Biochemist: An arginine on a loop of our target, a bacterial DUF4276 family protein, faces both an acidic and a basic side chain of the starting minibinder.

The target sequence is MIVFLVEEESMCVALRELLPKIFPDWKEKEDWRCIPHEGKADLENSVPRKLRGWRTPGDRFVILRDQDESDCLDVKRHLVNLCKEADRPDILIRIPCRELEAWFLGDLPAIARAYDAPSIIRKGGKKRFRDTDAVSRPSDVLYEWTGVRKKIDRARRISTQMDVDKNLSPSFNVFVSGLRAYVSG

The binder starts as MATVEERIRAAGREAREAMAQSGSEDSPERRRLESLLRALGVDPDTGEFSPKRYEAETDFDNPSQKALDYLLRLVARAALELLGLEPDD

Predicted complex (target, then binder):
């Protein structure tokens, strides 16, 4: 079973919609489960304790944490070190650039369908949004476009509409490719 | 055999050639190819590869060949789609 240790509840909500699209035969609680946390500090305090205590043979872990404004390599090395200190050096670590919402900006048609707002295609087609991982504060962009501030509502509705093989977010494509490699190996 | 960097640079050159041949300045197909190049650490405008950025996107200090192989296949498929060609195996 693969256990996702994630920074916040909205990440679990997104995974519940995305993982069946990535692995059509996967079943929640049989092939995977998700454990949400209350932010970065909670996640980072929890990781070594959970990895030390969770020793079920065959179980593997994926850590999902926002980059925010930190250097991506620094965040990854920090999390790798936490895993090594727990004697678990083989944990998959994935970091959405900026925040989870950068992945949603990578699928403008999904956002447009989720909110019945086709103007979003045009708004997100501008040069500013060419590299969706480079957009600052993608959560604020989504609020501006949809009028919806609630992270859980956006995660569920947008993820439901997403095509996991046609996303324009570089970090999302790294997540999908890394997860597929991790599961097959 | 080609190193990780050599494979990435070769894919970057082929993708940029496809972008030059397509005649399209902006399209969904072009944007997808650009996104996949960025995922490999390649700047789609200059062709420059950044090993630091690629290392940040791998699982450990030694990049997974399966993850690289998967991304390289996505780049090749996206380049064919940009040129209007069938990406059949």
């Amino acid at each position: 079973m693969i256990v996702f240790l994630v920074e916040e509840e909205s990440m679990c909500v997104a995974l519940r919609e995305l993982l069946p699209k990535i692995f059509p035969d996967w079943k929640e609680k049989e092939d995977w489960r998700c454990i949400p946390h209350e932010g970065k500090a909670d996640l980072e305090n929890s990781v070594p304790r959970k990895l030390r205590g969770w020793r079920t043979p065959g179980d593997r872990f994926v850590i999902l944490r926002d980059q925010d404004e930190s250097d991506c390599l620094d965040v990854k090395r920090h999390l790798v070190n936490l895993c090594k200190e727990a004697d678990r050096p083989d944990i998959l670590i994935r970091i959405p650039c900026r925040e989870l919402e950068a992945w949603f900006l990578g699928d403008l048609p999904a956002i447009a369908r989720a909110y019945d707002a086709p103007s979003i295609i045009r708004k997100g087609g501008k040069k500013r949004f060419r590299d969706t991982d480079a957009v600052s504060r993608p959560s604020d962009v989504l609020y501006e476009w949809t009028g919806v501030r609630k992270k859980i509502d956006r995660a569920r509705r947008i993820s439901t509409q997403m095509d996991v093989d046609k996303n324009l977010s570089p970090s999302f494509n790294v997540f999908v490719s890394g997860l597929r490699a991790y599961v097959s190996g | 055999m080609a190193t990780v960097e050599e494979r990435i640079r070769a894919a970057g050159r082929e993708a940029r050639e496809a972008m030059a041949q397509s005649g399209s300045e902006d399209s969904p197909e072009r944007r997808r190819l650009e996104s996949l190049l960025r995922a490999l650490g390649v700047d789609p405008d200059t062709g420059e590869f950044s090993p630091k950025r690629y290392e940040a996107e791998t699982d450990f200090d030694n990049p997974s060949q399966k993850a690289l192989d998967y991304l390289l296949r996505l780049v090749a498929r996206a380049a064919l789609e940009l040129l209007g060609l069938e990406p059949d195996d």

How do they meet?

Structural biologist: Every structure and outcome here is predicted by computer rather than measured. That residue is target Arg130, which forms a salt bridge with Glu34 and lies against Arg31, both in binder helix 2. Binder helix 3 rests on target Leu73, and helix 4 on target Asn173, Ser177, Arg180 and Ala181.

Biochemist: What does Tyr70Phe do in helix 4?

Structural biologist: It is predicted to be neutral, so the baseline stays. Removing the hydroxyl costs a hydrogen bond to target Arg180, but the ring lies against Arg180 and Ala181, suggesting that bond is dispensable.

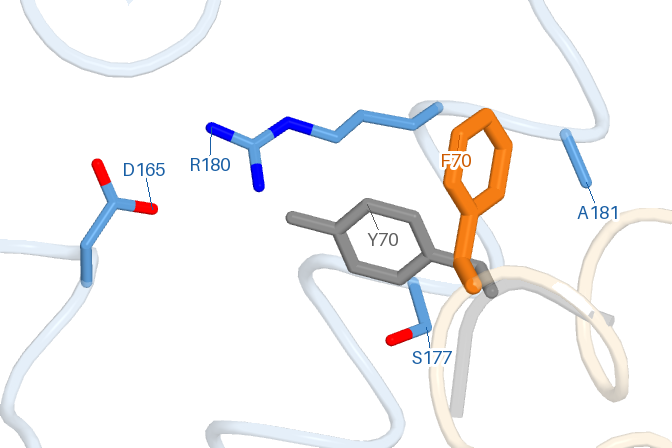
Tyr70Phe near target Ser177, Arg180 and Ala181, with the old side chain gray, the new one orange and target residues blue. Throughout, dashed lines are the polar contacts of just the one model drawn; a bond that most other predictions lack is treated as absent in the text.

Biochemist: And Ala39Trp with Ala56Leu?

Structural biologist: Predicted affinity holds about level, and neither is kept. In helix 2, Trp39 trades target Pro170 for Asn173 and Val174; in helix 3, Leu56 reaches target Cys72 as well as Leu73. The binder shifts, and its Arg31 loses a hydrogen bond to target Gly125, so gains and losses may cancel.

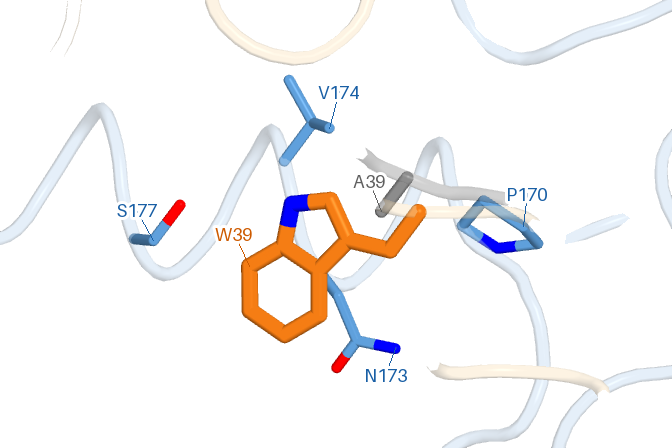
Ala39Trp beside target Pro170, Asn173 and Val174.

Biochemist: What about reversing a charge with Arg31Glu?

Structural biologist: Predicted affinity falls sharply, and the variant is dropped, with no reliable binding arrangement emerging. Despite the like charge nearby, binder Arg31 lies along target Gly125, Arg130 and Leu168 and hydrogen-bonds to the Gly125 backbone. Glutamate probably lacks both the reach and the hydrogen-bond donors for that role.

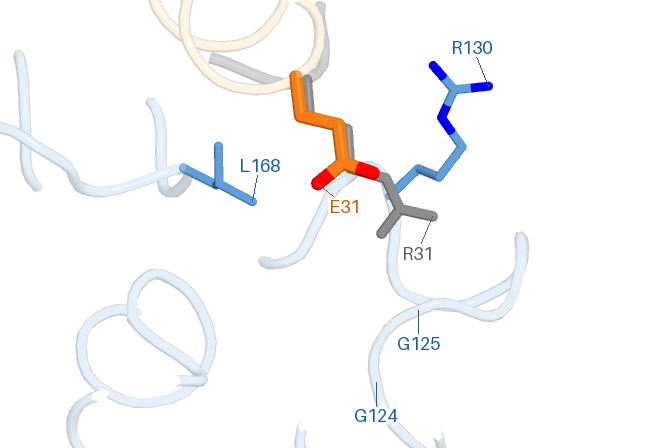
Arg31Glu among target Gly125, Arg130 and Leu168.

Biochemist: How does Asn62Glu fare?

Structural biologist: It is predicted to be beneficial and becomes the baseline. Neither side chain at this helix 4 position touches the target consistently, so the effect looks indirect. Elsewhere, binder Arg32 gains a hydrogen bond to target Asn173, as does the binder's Glu55 backbone to target Lys76.

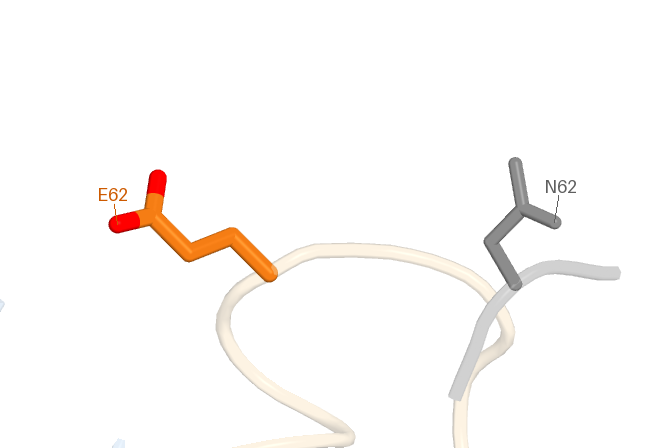
Asn62Glu, with the old binder laid onto the new pose and no target residue near enough to draw.

Biochemist: What happens with Thr58Ser?

Structural biologist: This variant is far inferior by the score and is set aside. Thr58, in the loop after helix 3, hydrogen-bonds to target Lys76 through its backbone. Serine could do likewise, so the contacts don't explain why the binder's placement becomes uncertain.

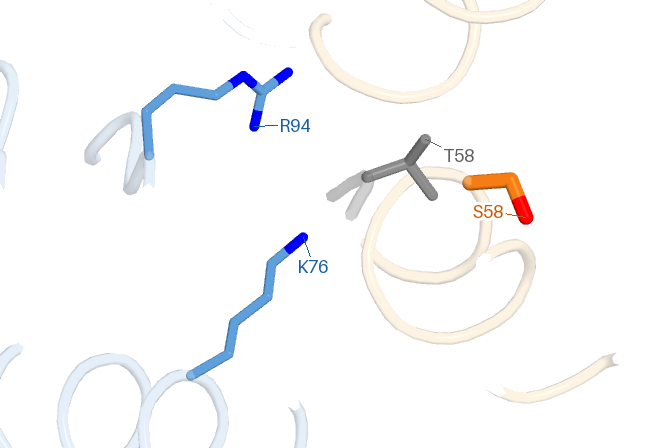
Thr58Ser laid onto the earlier pose, near target Lys76 and Arg94.

Biochemist: And Glu25Leu together with Lys66Tyr?

Structural biologist: The pair is predicted to be very harmful, leaving the baseline unchanged. The backbone of binder loop residue Glu25 normally bonds to target Arg130, while Lys66 in helix 4 rests on target Ala181. Without a dependable model of the new complex, neither substitution can be singled out.

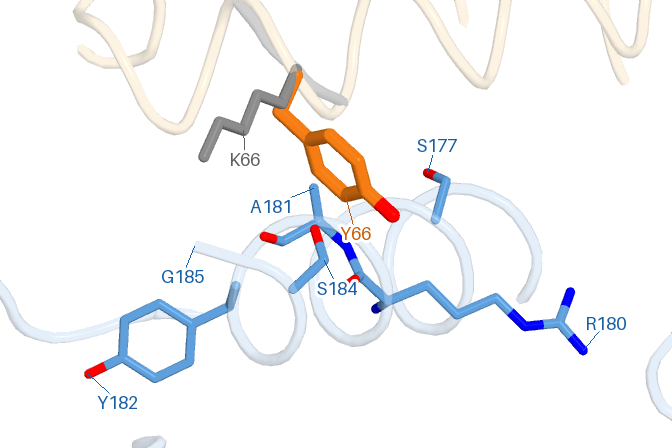
Lys66Tyr laid onto the earlier pose, near target Arg180, Ala181 and Ser184.

Biochemist: What about Lys52Glu and Glu57Gln in helix 3?

Structural biologist: Predicted affinity rises, and both carry forward. Position 52 gives up its salt bridge to target Asp71 but stays against Leu73. Glu57 sits near the like charge of target Asp133, whereas neutral Gln57 contacts Val174. Binder Asp26 also settles against target Arg130. Reduced repulsion may contribute, though the substitutions aren't separated.

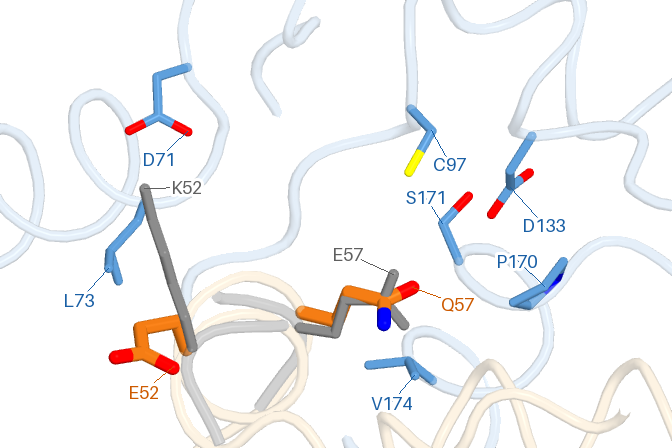
Lys52Glu and Glu57Gln with target Asp71, Leu73, Asp133 and Val174.

Biochemist: How do Arg38Gln and Ala56Phe compare with that baseline?

Structural biologist: They are far inferior by the score, with no trustworthy docked structure, and are discarded. Arg38 in helix 2 lies against target Pro170 and makes a salt bridge to Asp131, which glutamine cannot form. Binder Ala56 nestles against target Cys72 and Leu73, where leucine seems tolerated but a rigid ring might not be. Either could be responsible.

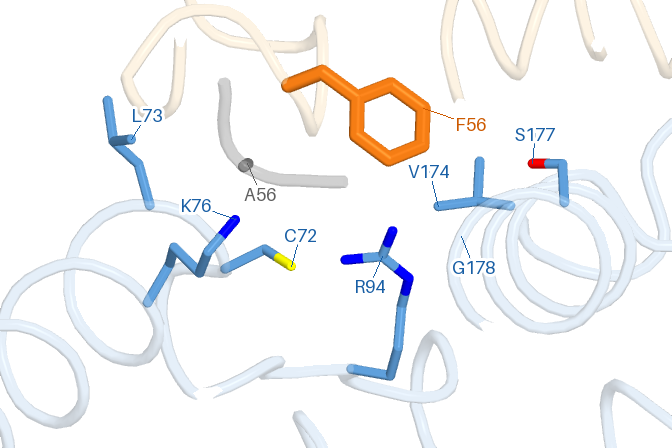
Ala56Phe laid onto the earlier pose, near target Cys72, Leu73 and Lys76.

Biochemist: Suppose Ala56Phe comes with Glu25Trp and Arg31Gln instead?

Structural biologist: Predicted affinity again falls steeply, so none is kept. The binder cannot be placed reliably. These substitutions put its contacts with target Cys72, Leu73, Gly125 and Arg130 at risk together. The result fits a need for binder Arg31 without isolating it.

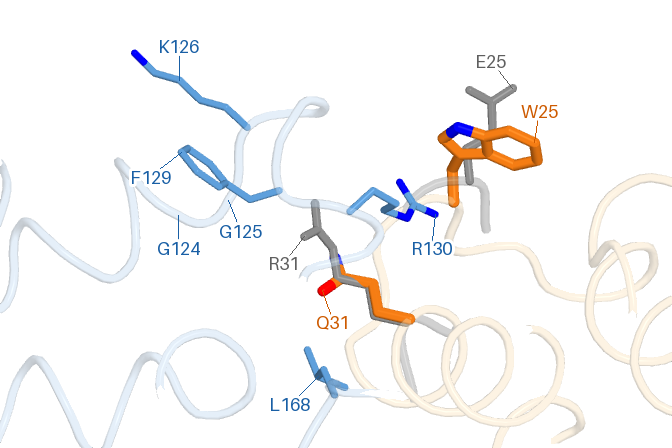
Arg31Gln and Glu25Trp laid onto the earlier pose, near target Gly125, Arg130 and Leu168.

Biochemist: What do Ala67Glu and Tyr70Asp do in helix 4?

Structural biologist: Together they are predicted to be deleterious, and the baseline stands. Ala67 only grazes the target, while Glu67 presses on target Ser177 and Gly178 and forms a salt bridge with Arg94. Asp70 hydrogen-bonds to target Ser177 but loses the ring's contact with Arg180. Binder Glu25 and Asp26 also let go of target Arg130. The new polar contacts apparently don't repay those losses.

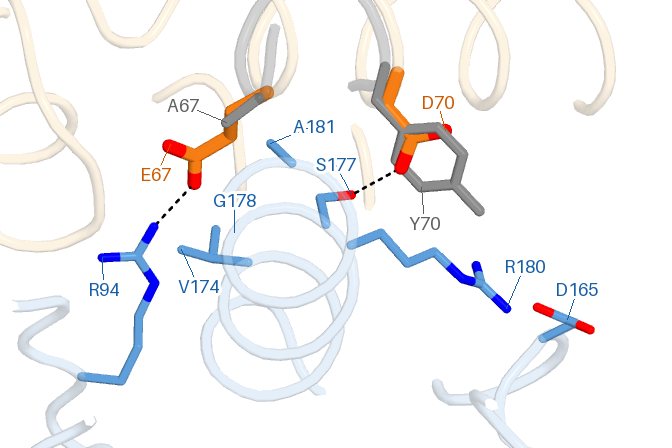
Ala67Glu and Tyr70Asp with target Arg94, Ser177, Gly178 and Arg180.

Biochemist: And Thr58Ser combined with Pro63Asn?

Structural biologist: This pair is predicted to be helpful and joins the baseline. Ser58 keeps the backbone bond to target Lys76. In helix 4, Pro63 has no lasting contact, but Asn63 lies against target Ala181 and Tyr182 and hydrogen-bonds to the Gly178 and Tyr182 backbone. Binder Phe60 also meets target Asp90. Given serine's result alone, the new amide plausibly drives the gain, although the baseline differs between those variants.

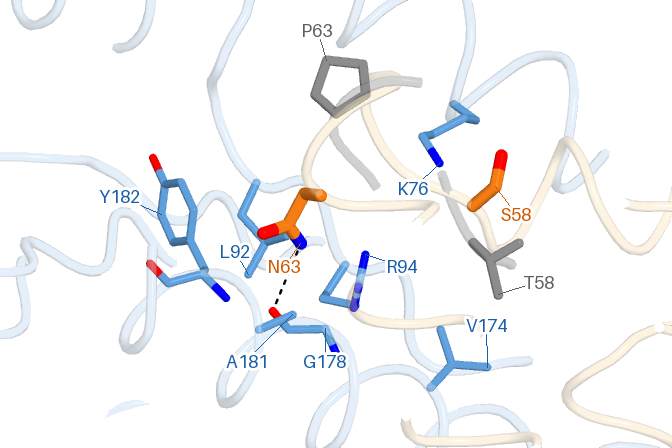
Pro63Asn and Thr58Ser with target Lys76, Gly178, Ala181 and Tyr182.

Biochemist: What about Ser24Asp, Arg32Tyr and Leu74Asp?

Structural biologist: The variant is superior by the score and becomes the baseline. In helix 2, Tyr32 loses arginine's hydrogen bonds to target Asn167 and Asn173, keeps the bond to the Asp165 backbone, and lies across Asp165, Lys166 and Asn167, a loop that may suit a flat ring. Binder Glu81 gains a salt bridge to target Lys166. Loop position 24 and helix 4 position 74 make no persistent contact before or after, but could contribute indirectly.

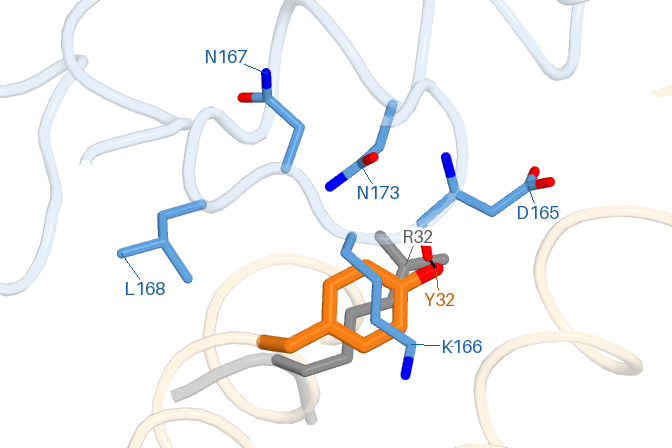
Arg32Tyr beside target Asp165, Lys166 and Asn167.

Biochemist: How do Glu25Phe, Arg30Asp and Phe60Val fare?

Structural biologist: They are predicted to be strongly deleterious and are rejected, with no convincing complex to inspect. Asp30 in helix 2 would remove a positive charge near target Arg130, but the variant also alters Glu25, another partner of that arginine, and strips the Phe60 ring from target Asp90 and Tyr182. The individual effects remain unresolved.

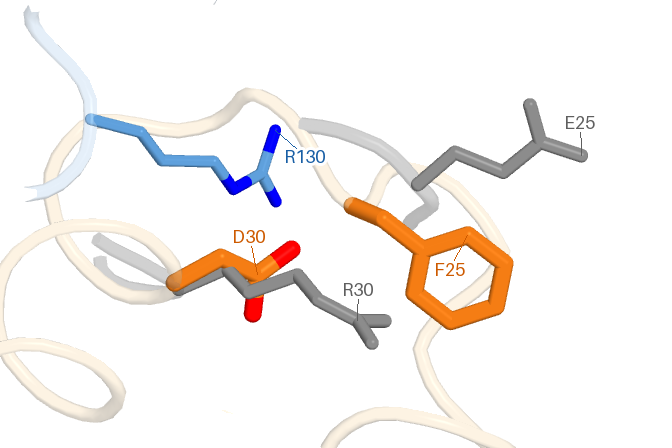
Glu25Phe and Arg30Asp laid onto the earlier pose, near target Arg130.

Biochemist: And Ala67Pro alone?

Structural biologist: Predicted affinity falls, so alanine stays. Proline sits more firmly on target Ala181, but binder Asp26, Ser35 and Ala56 lose contacts with target Arg130, Pro170 and Lys76, respectively. Lacking a backbone amide hydrogen, proline may distort helix 4 and disturb the wider fit.

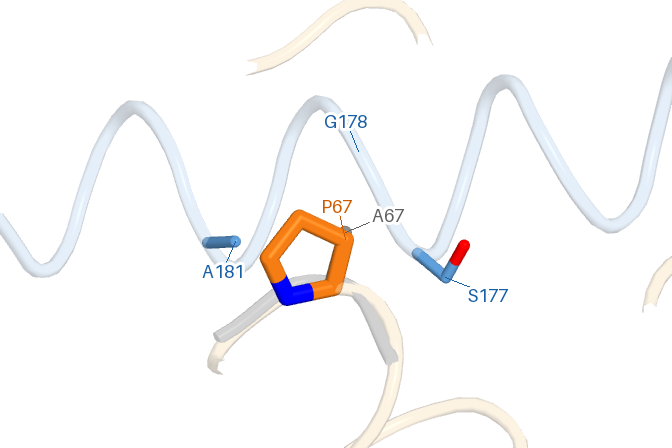
Ala67Pro beside target Ser177, Gly178 and Ala181.

Biochemist: What happens with Glu25Arg, Ser35Asp and Glu81Ile?

Structural biologist: The set is predicted to be very harmful and isn't kept; how it would dock is unclear. Ser35 in helix 2 fits against target Leu168 and Pro170 while hydrogen-bonding to Asn167 and Asn173, a niche that may not accept a charge. Ile81 cannot keep the salt bridge to target Lys166, and Arg25 might repel target Arg130. Any of these could matter.

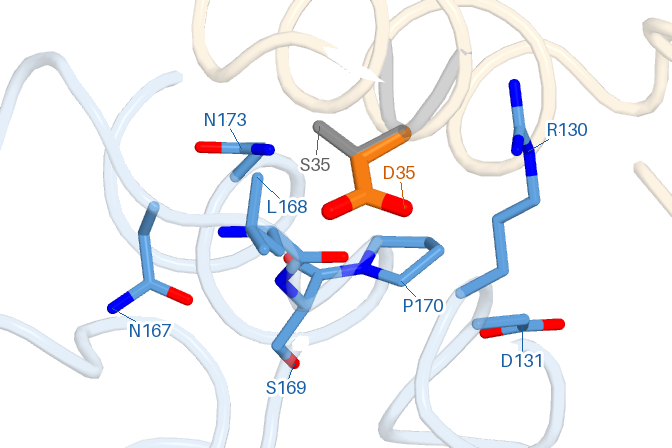
Ser35Asp laid onto the earlier pose, near target Asn167, Leu168, Pro170 and Asn173.

Biochemist: Which design is best overall?

Structural biologist: The one carrying Ser24Asp, Arg32Tyr, Lys52Glu, Glu57Gln, Thr58Ser, Asn62Glu, Pro63Asn and Leu74Asp. Its predicted affinity is far above the start's, and its interface is modelled confidently.

Its sequence is MATVEERIRAAGREAREAMAQSGDEDSPERRYLESLLRALGVDPDTGEFSPERYEAQSDFDENSQKALDYLLRDVARAALELLGLEPDD

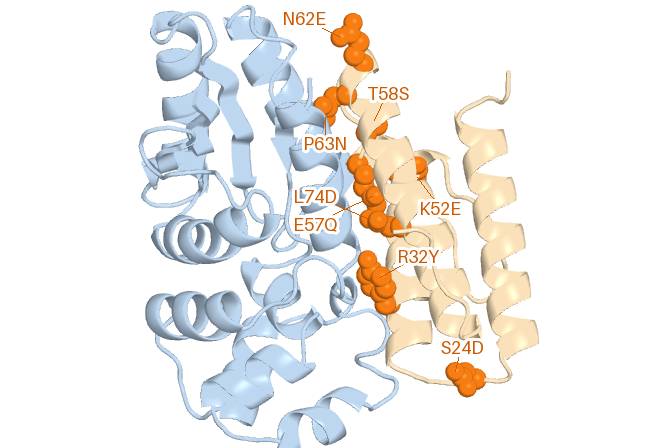
The whole final complex, target pale blue and binder pale orange, with side chains that differ from the start as orange spheres.

Biochemist: So what does this target want from a binder?

Structural biologist: The predictions favor a helix 2 that grips the target's loops: long, hydrogen-bond-donating Arg31, small polar Ser35, and Glu34 and Arg38 complementing the charges of target Arg130 and Asp131. Of these, only Arg31 is tested alone. They also favor aromatic Tyr32 and the amides Gln57 and Asn63, each supported only in combination, along with small Ala67 and a ring at binder position 70.

They argue against glutamate at 31, proline at 67, and paired acids at 67 and 70. Replacing Glu25 or putting phenylalanine at 56 also looks risky, although those substitutions always come with others.